Tuning a minibinder against DNA polymerase III subunit chi

The surface covered by the binder ran from the end of a helix, through a loop and a short strand, to a second loop nearby, and mixed aromatic side chains with polar ones. It belonged to DNA polymerase III subunit chi from a Gammaproteobacteria bacterium, possibly represented here by a single domain. Nothing was measured experimentally: all structures and binding effects were computational predictions.

Target sequence: MAVNNEKTKVDFYILSGGDESGYMRYTCRLTEKAYKLKHRIYIHVDNDVKAQQFDELLWTFSQGSFIPHERLNNGMPQSPVVIGYNDTAPEGYGLLINLSKVIPDFYDKFARVAEVVADEDTLRQTSREHFRFYREQGLTPNIHQISL

Starting binder, 93 residues: MSREEALNEVVKYILERGEKDYEGLVELIRAYAEFMVSQGVNRSLAAAELLEEAKRQGVKNVALVLSAVREVDRRGLSSSGYEERLRELLRRR

Co-folded model of the target and the binder:
């Protein structure tokens, strides 16, 4: 599939009133919504520990639904939702949800990017750096203020 | 046994007997998941296919099936002889 590097749409979800568990649960809800709209989603996290935590949460977070998902490995993923922390992304996924402190170099291979950030001092600084980065790429991120 | 046959037989078992013996249901779903993984299907995708087929065939207590799927995930997959075990569990009903 040809990559369209123009018009990547960026959304920032700024979460207040929660802790890391609440941020992950909100991200699960965001993932579920996108999955039900038939999107294929790559969730990018900081490391293997975070990937495992998010994988486990997706198994259990919803009382009435189940989202097929898997962690990225060396093979081709089968699931509509894939979780990873690698320098490369799976092909065929249109939505990147970034939970990492680092914006992956492959962000522009996605039609849409969702930045999920917490409203606390340390993470707020990272959010500002990410926002500036996208602006410097000529993108205009949309901001969503979410109270947990 | 094909993947489609395994899926259909497990759902048929659930329709007839699934709520009568929760441990039996968990072990059946575990054997099913192990078989599907041996056939190259991702375990989470196999679980989703089971839940979707259960709904399609009219299983009333899908929440119980989901609970069993989650329990299988908690216990893990580690068995060998996957197809033979699945066939044995299905034969008891």
């Amino acid at each position: 599939m040809a990559v369209n590097n123009e018009k990547t749409k960026v959304d920032f979800y700024i979460l207040s009133g929660g802790d890391e568990s609440g941020y992950m649960r909100y991200t699960c809800r965001l993932t579920e919504k996108a999955y039900k709209l038939k999107h294929r989603i790559y969730i990018h996290v900081d490391n293997d520990v975070k990937a495992q935590q998010f994988d486990e949460l997706l198994w259990t977070f919803s009382q009435g639904s189940f989202i097929p998902h898997e962690r990225l490995n060396n093979g081709m993923p089968q699931s509509p939702v894939v979780i990873g922390y690698n320098d490369t992304a799976p092909e065929g996924y249109g939505l990147l949800i970034n939970l990492s402190k680092v914006i992956p170099d492959f962000y522009d291979k996605f039609a849409r990017v969702a930045e999920v950030v917490a409203d606390e001092d340390t993470l707020r600084q990272t959010s500002r750096e990410h926002f500036r980065f996208y602006r410097e790429q000529g993108l205009t991120p949309n901001i969503h203020q979410i109270s947990l | 046994m094909s993947r489609e046959e395994a899926l259909n037989e497990v759902v048929k078992y659930i329709l007839e007997r699934g709520e009568k013996d929760y441990e039996g249901l968990v072990e059946l779903i575990r054997a099913y998941a192990e078989f599907m993984v041996s056939q190259g299907v991702n375990r989470s995708l196999a679980a989703a296919e089971l839940l979707e087929e259960a709904k399609r065939q009219g299983v009333k207590n899908v929440a119980l099936v989901l609970s069993a799927v989650r329990e299988v995930d908690r216990r893990g997959l580690s068995s060998s002889g996957y197809e033979e075990r699945l066939r044995e569990l299905l034969r008891r009903r």

The starting binder met the target with its third and fourth helices and the loop leading into helix 3. Each variant added one mutation to the current lead, the best design up to that point, and was compared with it.

The first variant was p.Leu51Phe, in binder helix 3, where the leucine rested against target Phe66. Tighter binding was computed for it, and it became the current lead. The new ring kept that contact and also reached target Gly64 and Ser65, suggesting that a broad, flat side chain covered this loop more fully. Elsewhere, binder Ser44 gained a hydrogen bond to target Ser79, while binder Gly40 and Asn42 lost their backbone hydrogen bonds to target Gln78.

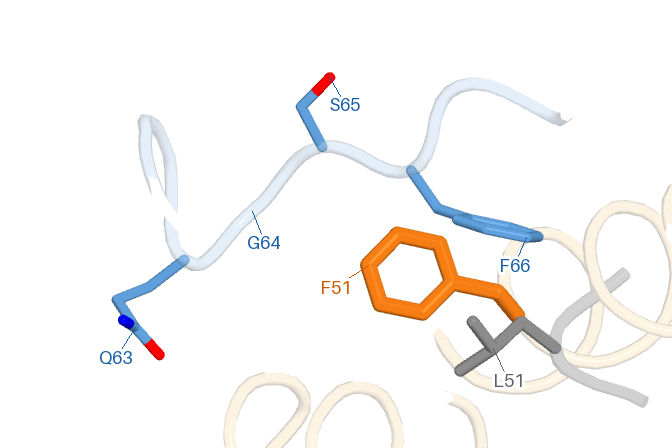
The p.Leu51Phe site beside target Gln63, Gly64, Ser65 and Phe66, with the old side chain in gray, the new one in orange and target residues in blue. The close-ups each come from a single predicted structure, whose polar contacts are dashed; the description keeps to bonds found in a majority of the models.

In helix 4, p.Leu66Phe replaced a leucine that touched target Trp59, Gln63 and Phe66. With this mutation in place, predicted binding fell, and the leucine stayed. The ring still met Trp59 and Phe66 but lost Gln63; binder Phe51 lost target Ser65, and binder Asp73 came close to the like-charged target Asp55. The rigid ring may have fitted less well than leucine and shifted its neighbors.

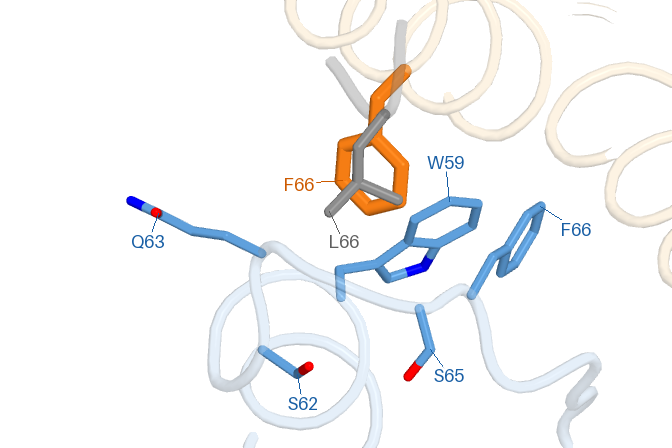
The p.Leu66Phe site with target Trp59, Ser62, Gln63, Ser65 and Phe66.

The mutation p.Ala48Ile changed a helix 3 alanine lying against target Phe66 and Pro68. Relative to the current lead, the variant was predicted to bind far worse and was set aside. It could not be placed on the target with confidence, so no new contacts could be read. Plausibly, the helix sat so close here that there was room for little more than a methyl group.

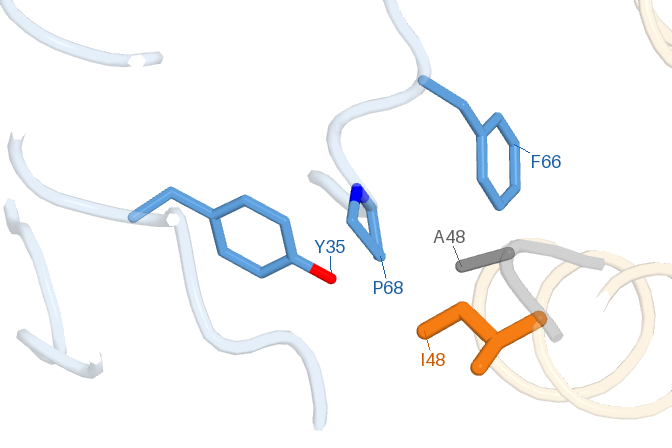
The p.Ala48Ile site with target Tyr35, Phe66 and Pro68.

Next came p.Arg70Tyr in helix 4, where the arginine of the current lead lay against target Trp59. The calculation gave tighter binding, and the tyrosine was carried forward. It too lay against Trp59, so the contacts alone did not explain the gain. An aromatic ring may have offered the tryptophan a better packing partner than a flexible, charged chain.

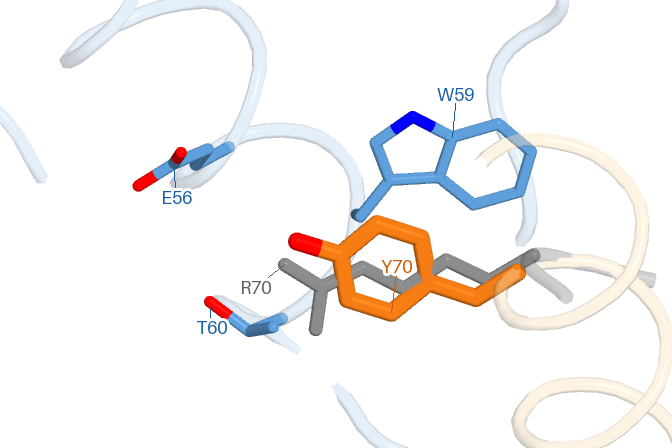
The p.Arg70Tyr site with target Glu56, Trp59 and Thr60.

In the loop before helix 3, p.Asn42Lys replaced an asparagine touching target Gln78. With lysine there, predicted binding dropped sharply, and the mutation was not kept. No reliable bound arrangement emerged. One possible reading was that this snug polar site could not accommodate a long, fully charged side chain.

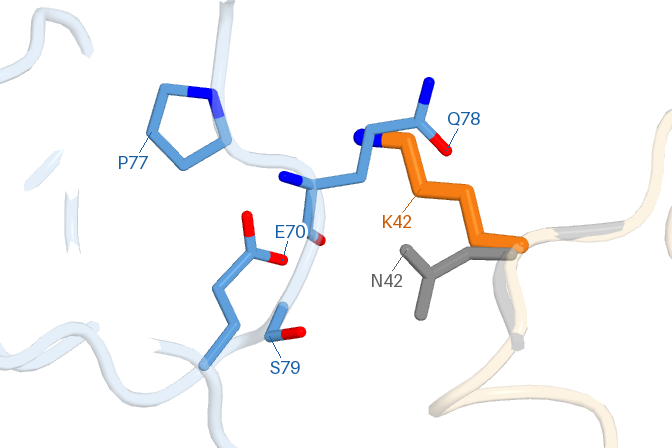
The p.Asn42Lys variant laid onto the earlier design's pose, with target Glu70, Pro77, Gln78 and Ser79.

The same asparagine, still touching target Gln78, was changed by p.Asn42Asp. Compared with the current lead, this variant was expected to bind far worse and was discarded. Its position on the target was also uncertain. Aspartate is almost the same size as asparagine, so chemistry was the likelier cause: it cannot donate a side-chain hydrogen bond, and it would bring a negative charge near target Glu70.

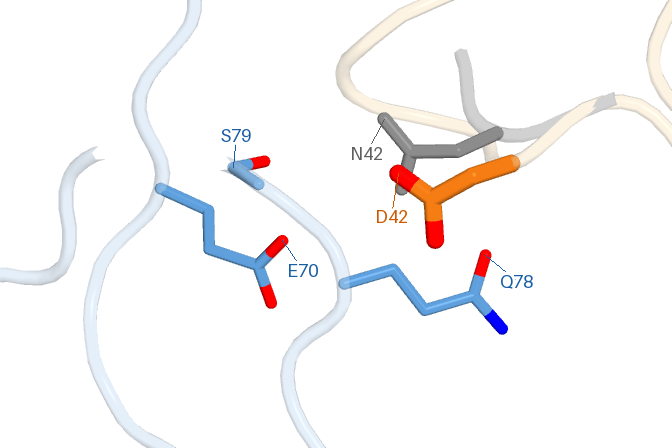
The p.Asn42Asp variant laid onto the earlier design's pose, with target Glu70, Gln78 and Ser79.

Back in helix 4, p.Asp73Lys reversed the charge of an aspartate resting on target Trp59. Much weaker binding was computed, leaving the current lead unchanged. The model settled on no dependable complex, so contacts offered no explanation. A positive charge was apparently not enough here, even with acidic target residues nearby, and lysine's length and flexibility may have been a poor fit.

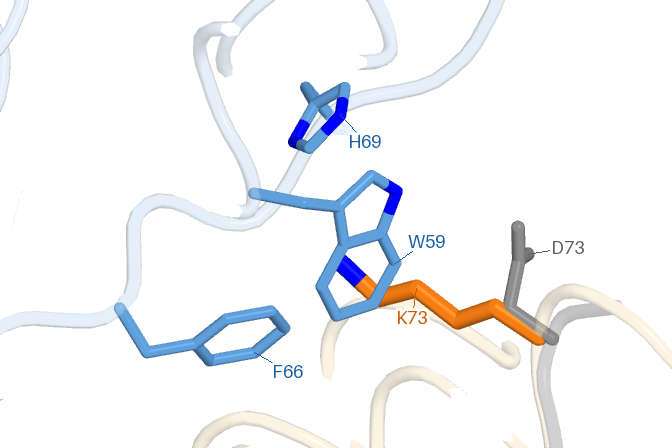
The p.Asp73Lys variant laid onto the earlier design's pose, with target Trp59, Phe66 and His69.

The mutation p.Lys55His altered a helix 3 lysine that only grazed target Gly64. With histidine in place, modelled binding fell steeply, and the lysine was retained. The histidine made the same glancing contact, which left the size of the loss unexplained. A residue could evidently matter to the prediction while hardly meeting the target.

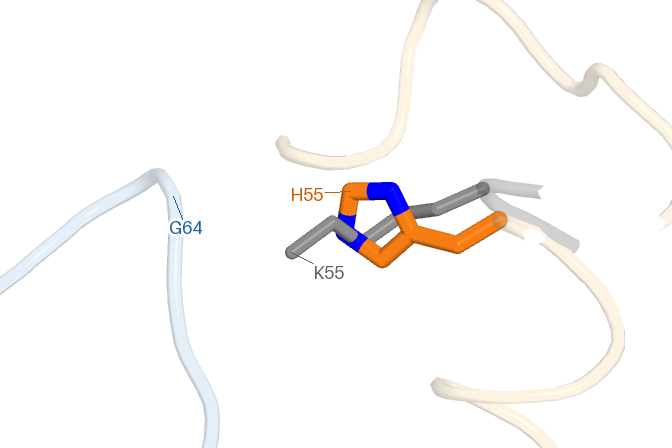
The p.Lys55His site with target Gly64.

With p.Asp73His, the aspartate against target Trp59 was exchanged for an imidazole ring. The variant was predicted to bind better than the current lead and took its place. The histidine packed against Trp59 and formed a hydrogen bond to target Glu56, probably suiting the site because one compact side chain could do both. At the other end of the interface, binder Gly40 and Asn42 regained their backbone hydrogen bonds to target Gln78, and binder Ser44 swapped its bond to target Ser79 for one to the backbone of target His69.

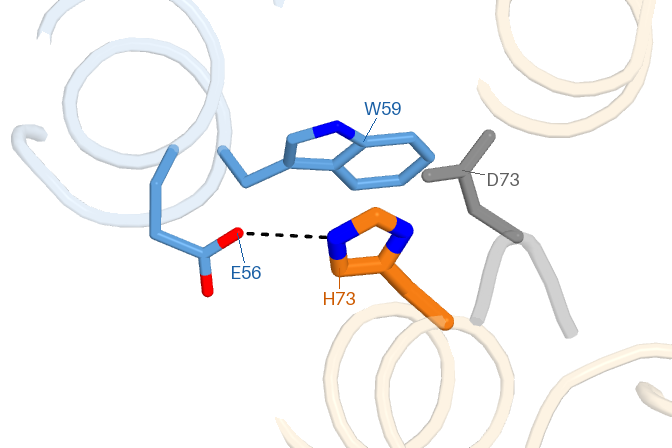
The p.Asp73His site with target Glu56 and Trp59.

Near the start of helix 3, p.Arg43Leu replaced an arginine that made no consistent contact with the target. Tighter binding was computed, and this variant became the current lead. The leucine settled against target Trp59, and neighboring binder Asn42 gained a side-chain hydrogen bond to target Gln78. The gain likely came from covering more of the tryptophan with a nonpolar side chain.

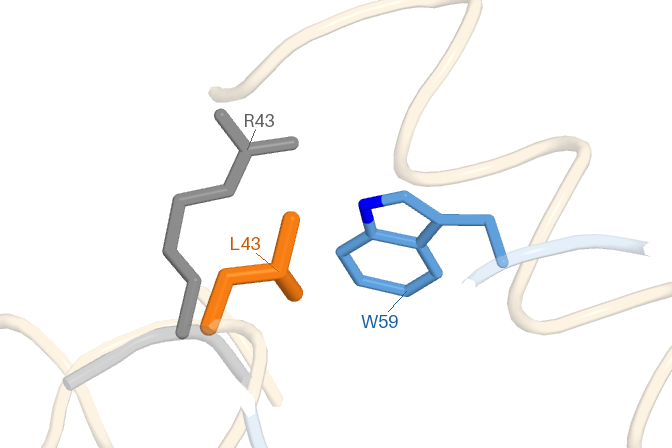
The p.Arg43Leu site with target Trp59.

The mutation p.His73Phe replaced the helix 4 histidine that bonded to target Glu56 and touched target Trp59. With phenylalanine there, predicted binding fell a long way, so histidine remained. The new ring still met Trp59 but had no polar atom to offer Glu56, and the hydrogen bonds from binder Gly40 and Asn42 to target Gln78 disappeared too. Together with the aspartate and lysine results, this suggested that the position needed a ring and a hydrogen-bond donor in the same side chain.

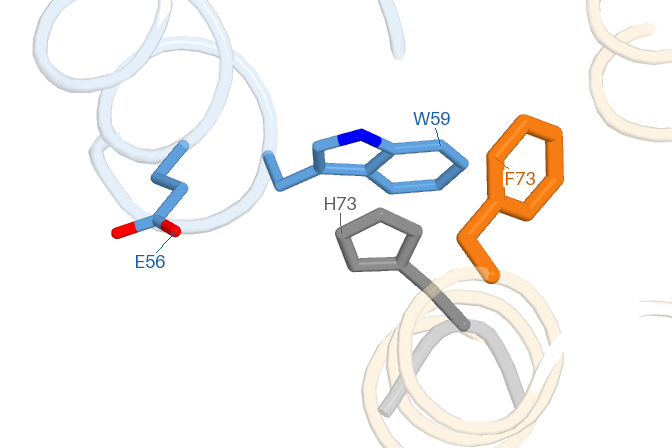
The p.His73Phe site with target Glu56 and Trp59.

In helix 3, p.Ala47Arg enlarged an alanine that touched target Phe66. Against the current lead, the variant was expected to bind far worse and was dropped. The arginine reached both Trp59 and Phe66 of the target, but the hydrogen bonds from the binder loop to target Gln78 were lost. Wedging a long, charged residue beside these rings probably displaced the binder, costing more than the added contact returned.

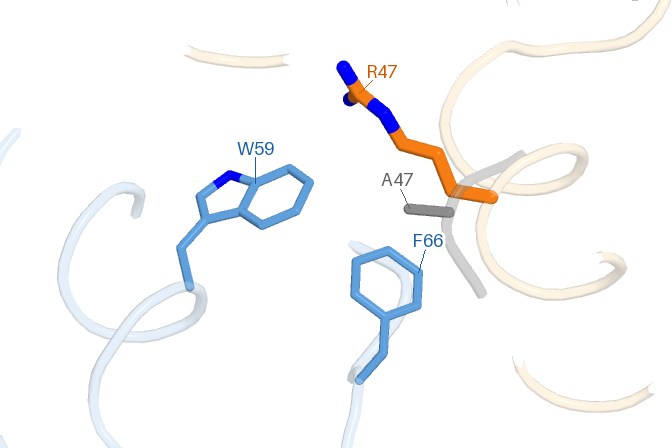
The p.Ala47Arg site with target Trp59 and Phe66.

One residue along, p.Ala48Lys changed the alanine facing target Phe66 and Pro68. Much weaker binding was computed, and the alanine was kept. The lysine held both contacts and even added a hydrogen bond to the backbone of Phe66, so the contacts did not account for the loss. As with isoleucine, crowding was a reasonable inference, perhaps made worse by partial burial of a charge.

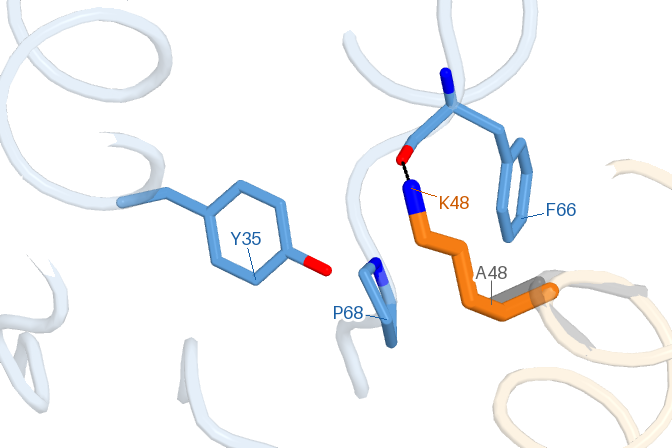
The p.Ala48Lys site with target Tyr35, Phe66 and Pro68.

In helix 4, p.Val62Met replaced a valine that lightly brushed target Gln63 and Gly64. With methionine in place, predicted binding declined, and the mutation was not adopted. The longer side chain found no lasting contact with the target, although binder Lys55 gained a hydrogen bond to the backbone of target Gly64. Compact valine may simply have fitted this edge better.

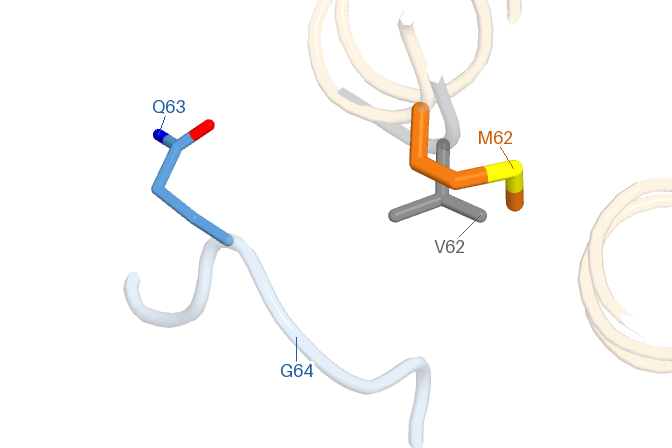
The p.Val62Met site with target Gln63 and Gly64.

The mutation p.Asn42His changed the loop asparagine, which by now formed hydrogen bonds with target Glu70 and Gln78. Relative to the current lead, the variant was predicted to bind about equally well, and the asparagine stayed. Histidine lost the side-chain hydrogen bonds but packed against both residues and kept the backbone bond to Gln78. Unlike lysine and aspartate, it can be neutral as well as polar, which may be why it was tolerated.

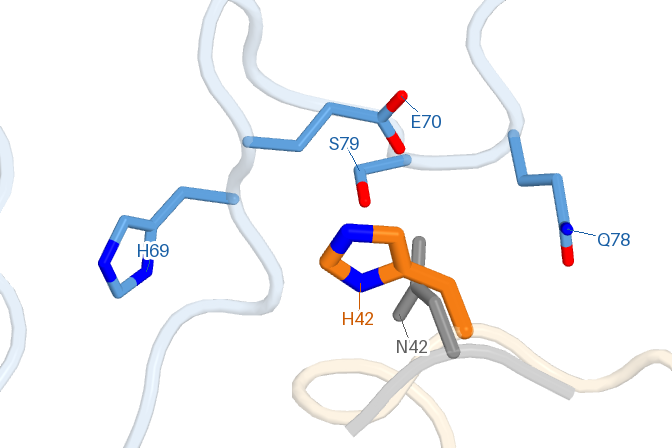
The p.Asn42His site with target His69, Glu70, Gln78 and Ser79.

The best design overall was p.Arg43Leu/p.Leu51Phe/p.Arg70Tyr/p.Asp73His. It was predicted to bind far better than the starting binder, with a confidently modelled interface in which binder Tyr70 also touched target Thr60 and formed a hydrogen bond to target Glu56.

Final binder: MSREEALNEVVKYILERGEKDYEGLVELIRAYAEFMVSQGVNLSLAAAELFEEAKRQGVKNVALVLSAVYEVHRRGLSSSGYEERLRELLRRR

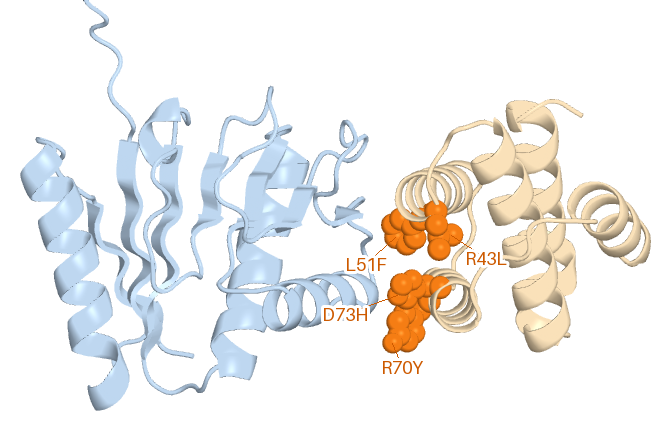
The whole final complex, with the target in pale blue, the binder in pale orange and the side chains that differ from the start as orange spheres.

Taken together, the predictions favored a binder that covered target Trp59 and Phe66 closely and made polar contacts on either side. Around Trp59, they favored leucine at binder position 43, with tyrosine at 70 and histidine at 73, rings that could also bond to target Glu56. Around Phe66 and its loop, they favored phenylalanine at binder position 51, leucine at 66 and small alanines at 47 and 48. Beside target Glu70 and Gln78, binder position 42 did best with a neutral polar residue, asparagine or histidine. The changes to avoid were added bulk at binder positions 47, 48 and 66, a full charge at 42, and lysine or a purely nonpolar ring at 73. At the rim, the predictions favored keeping binder Lys55 and Val62, although their slight contacts did little to show why.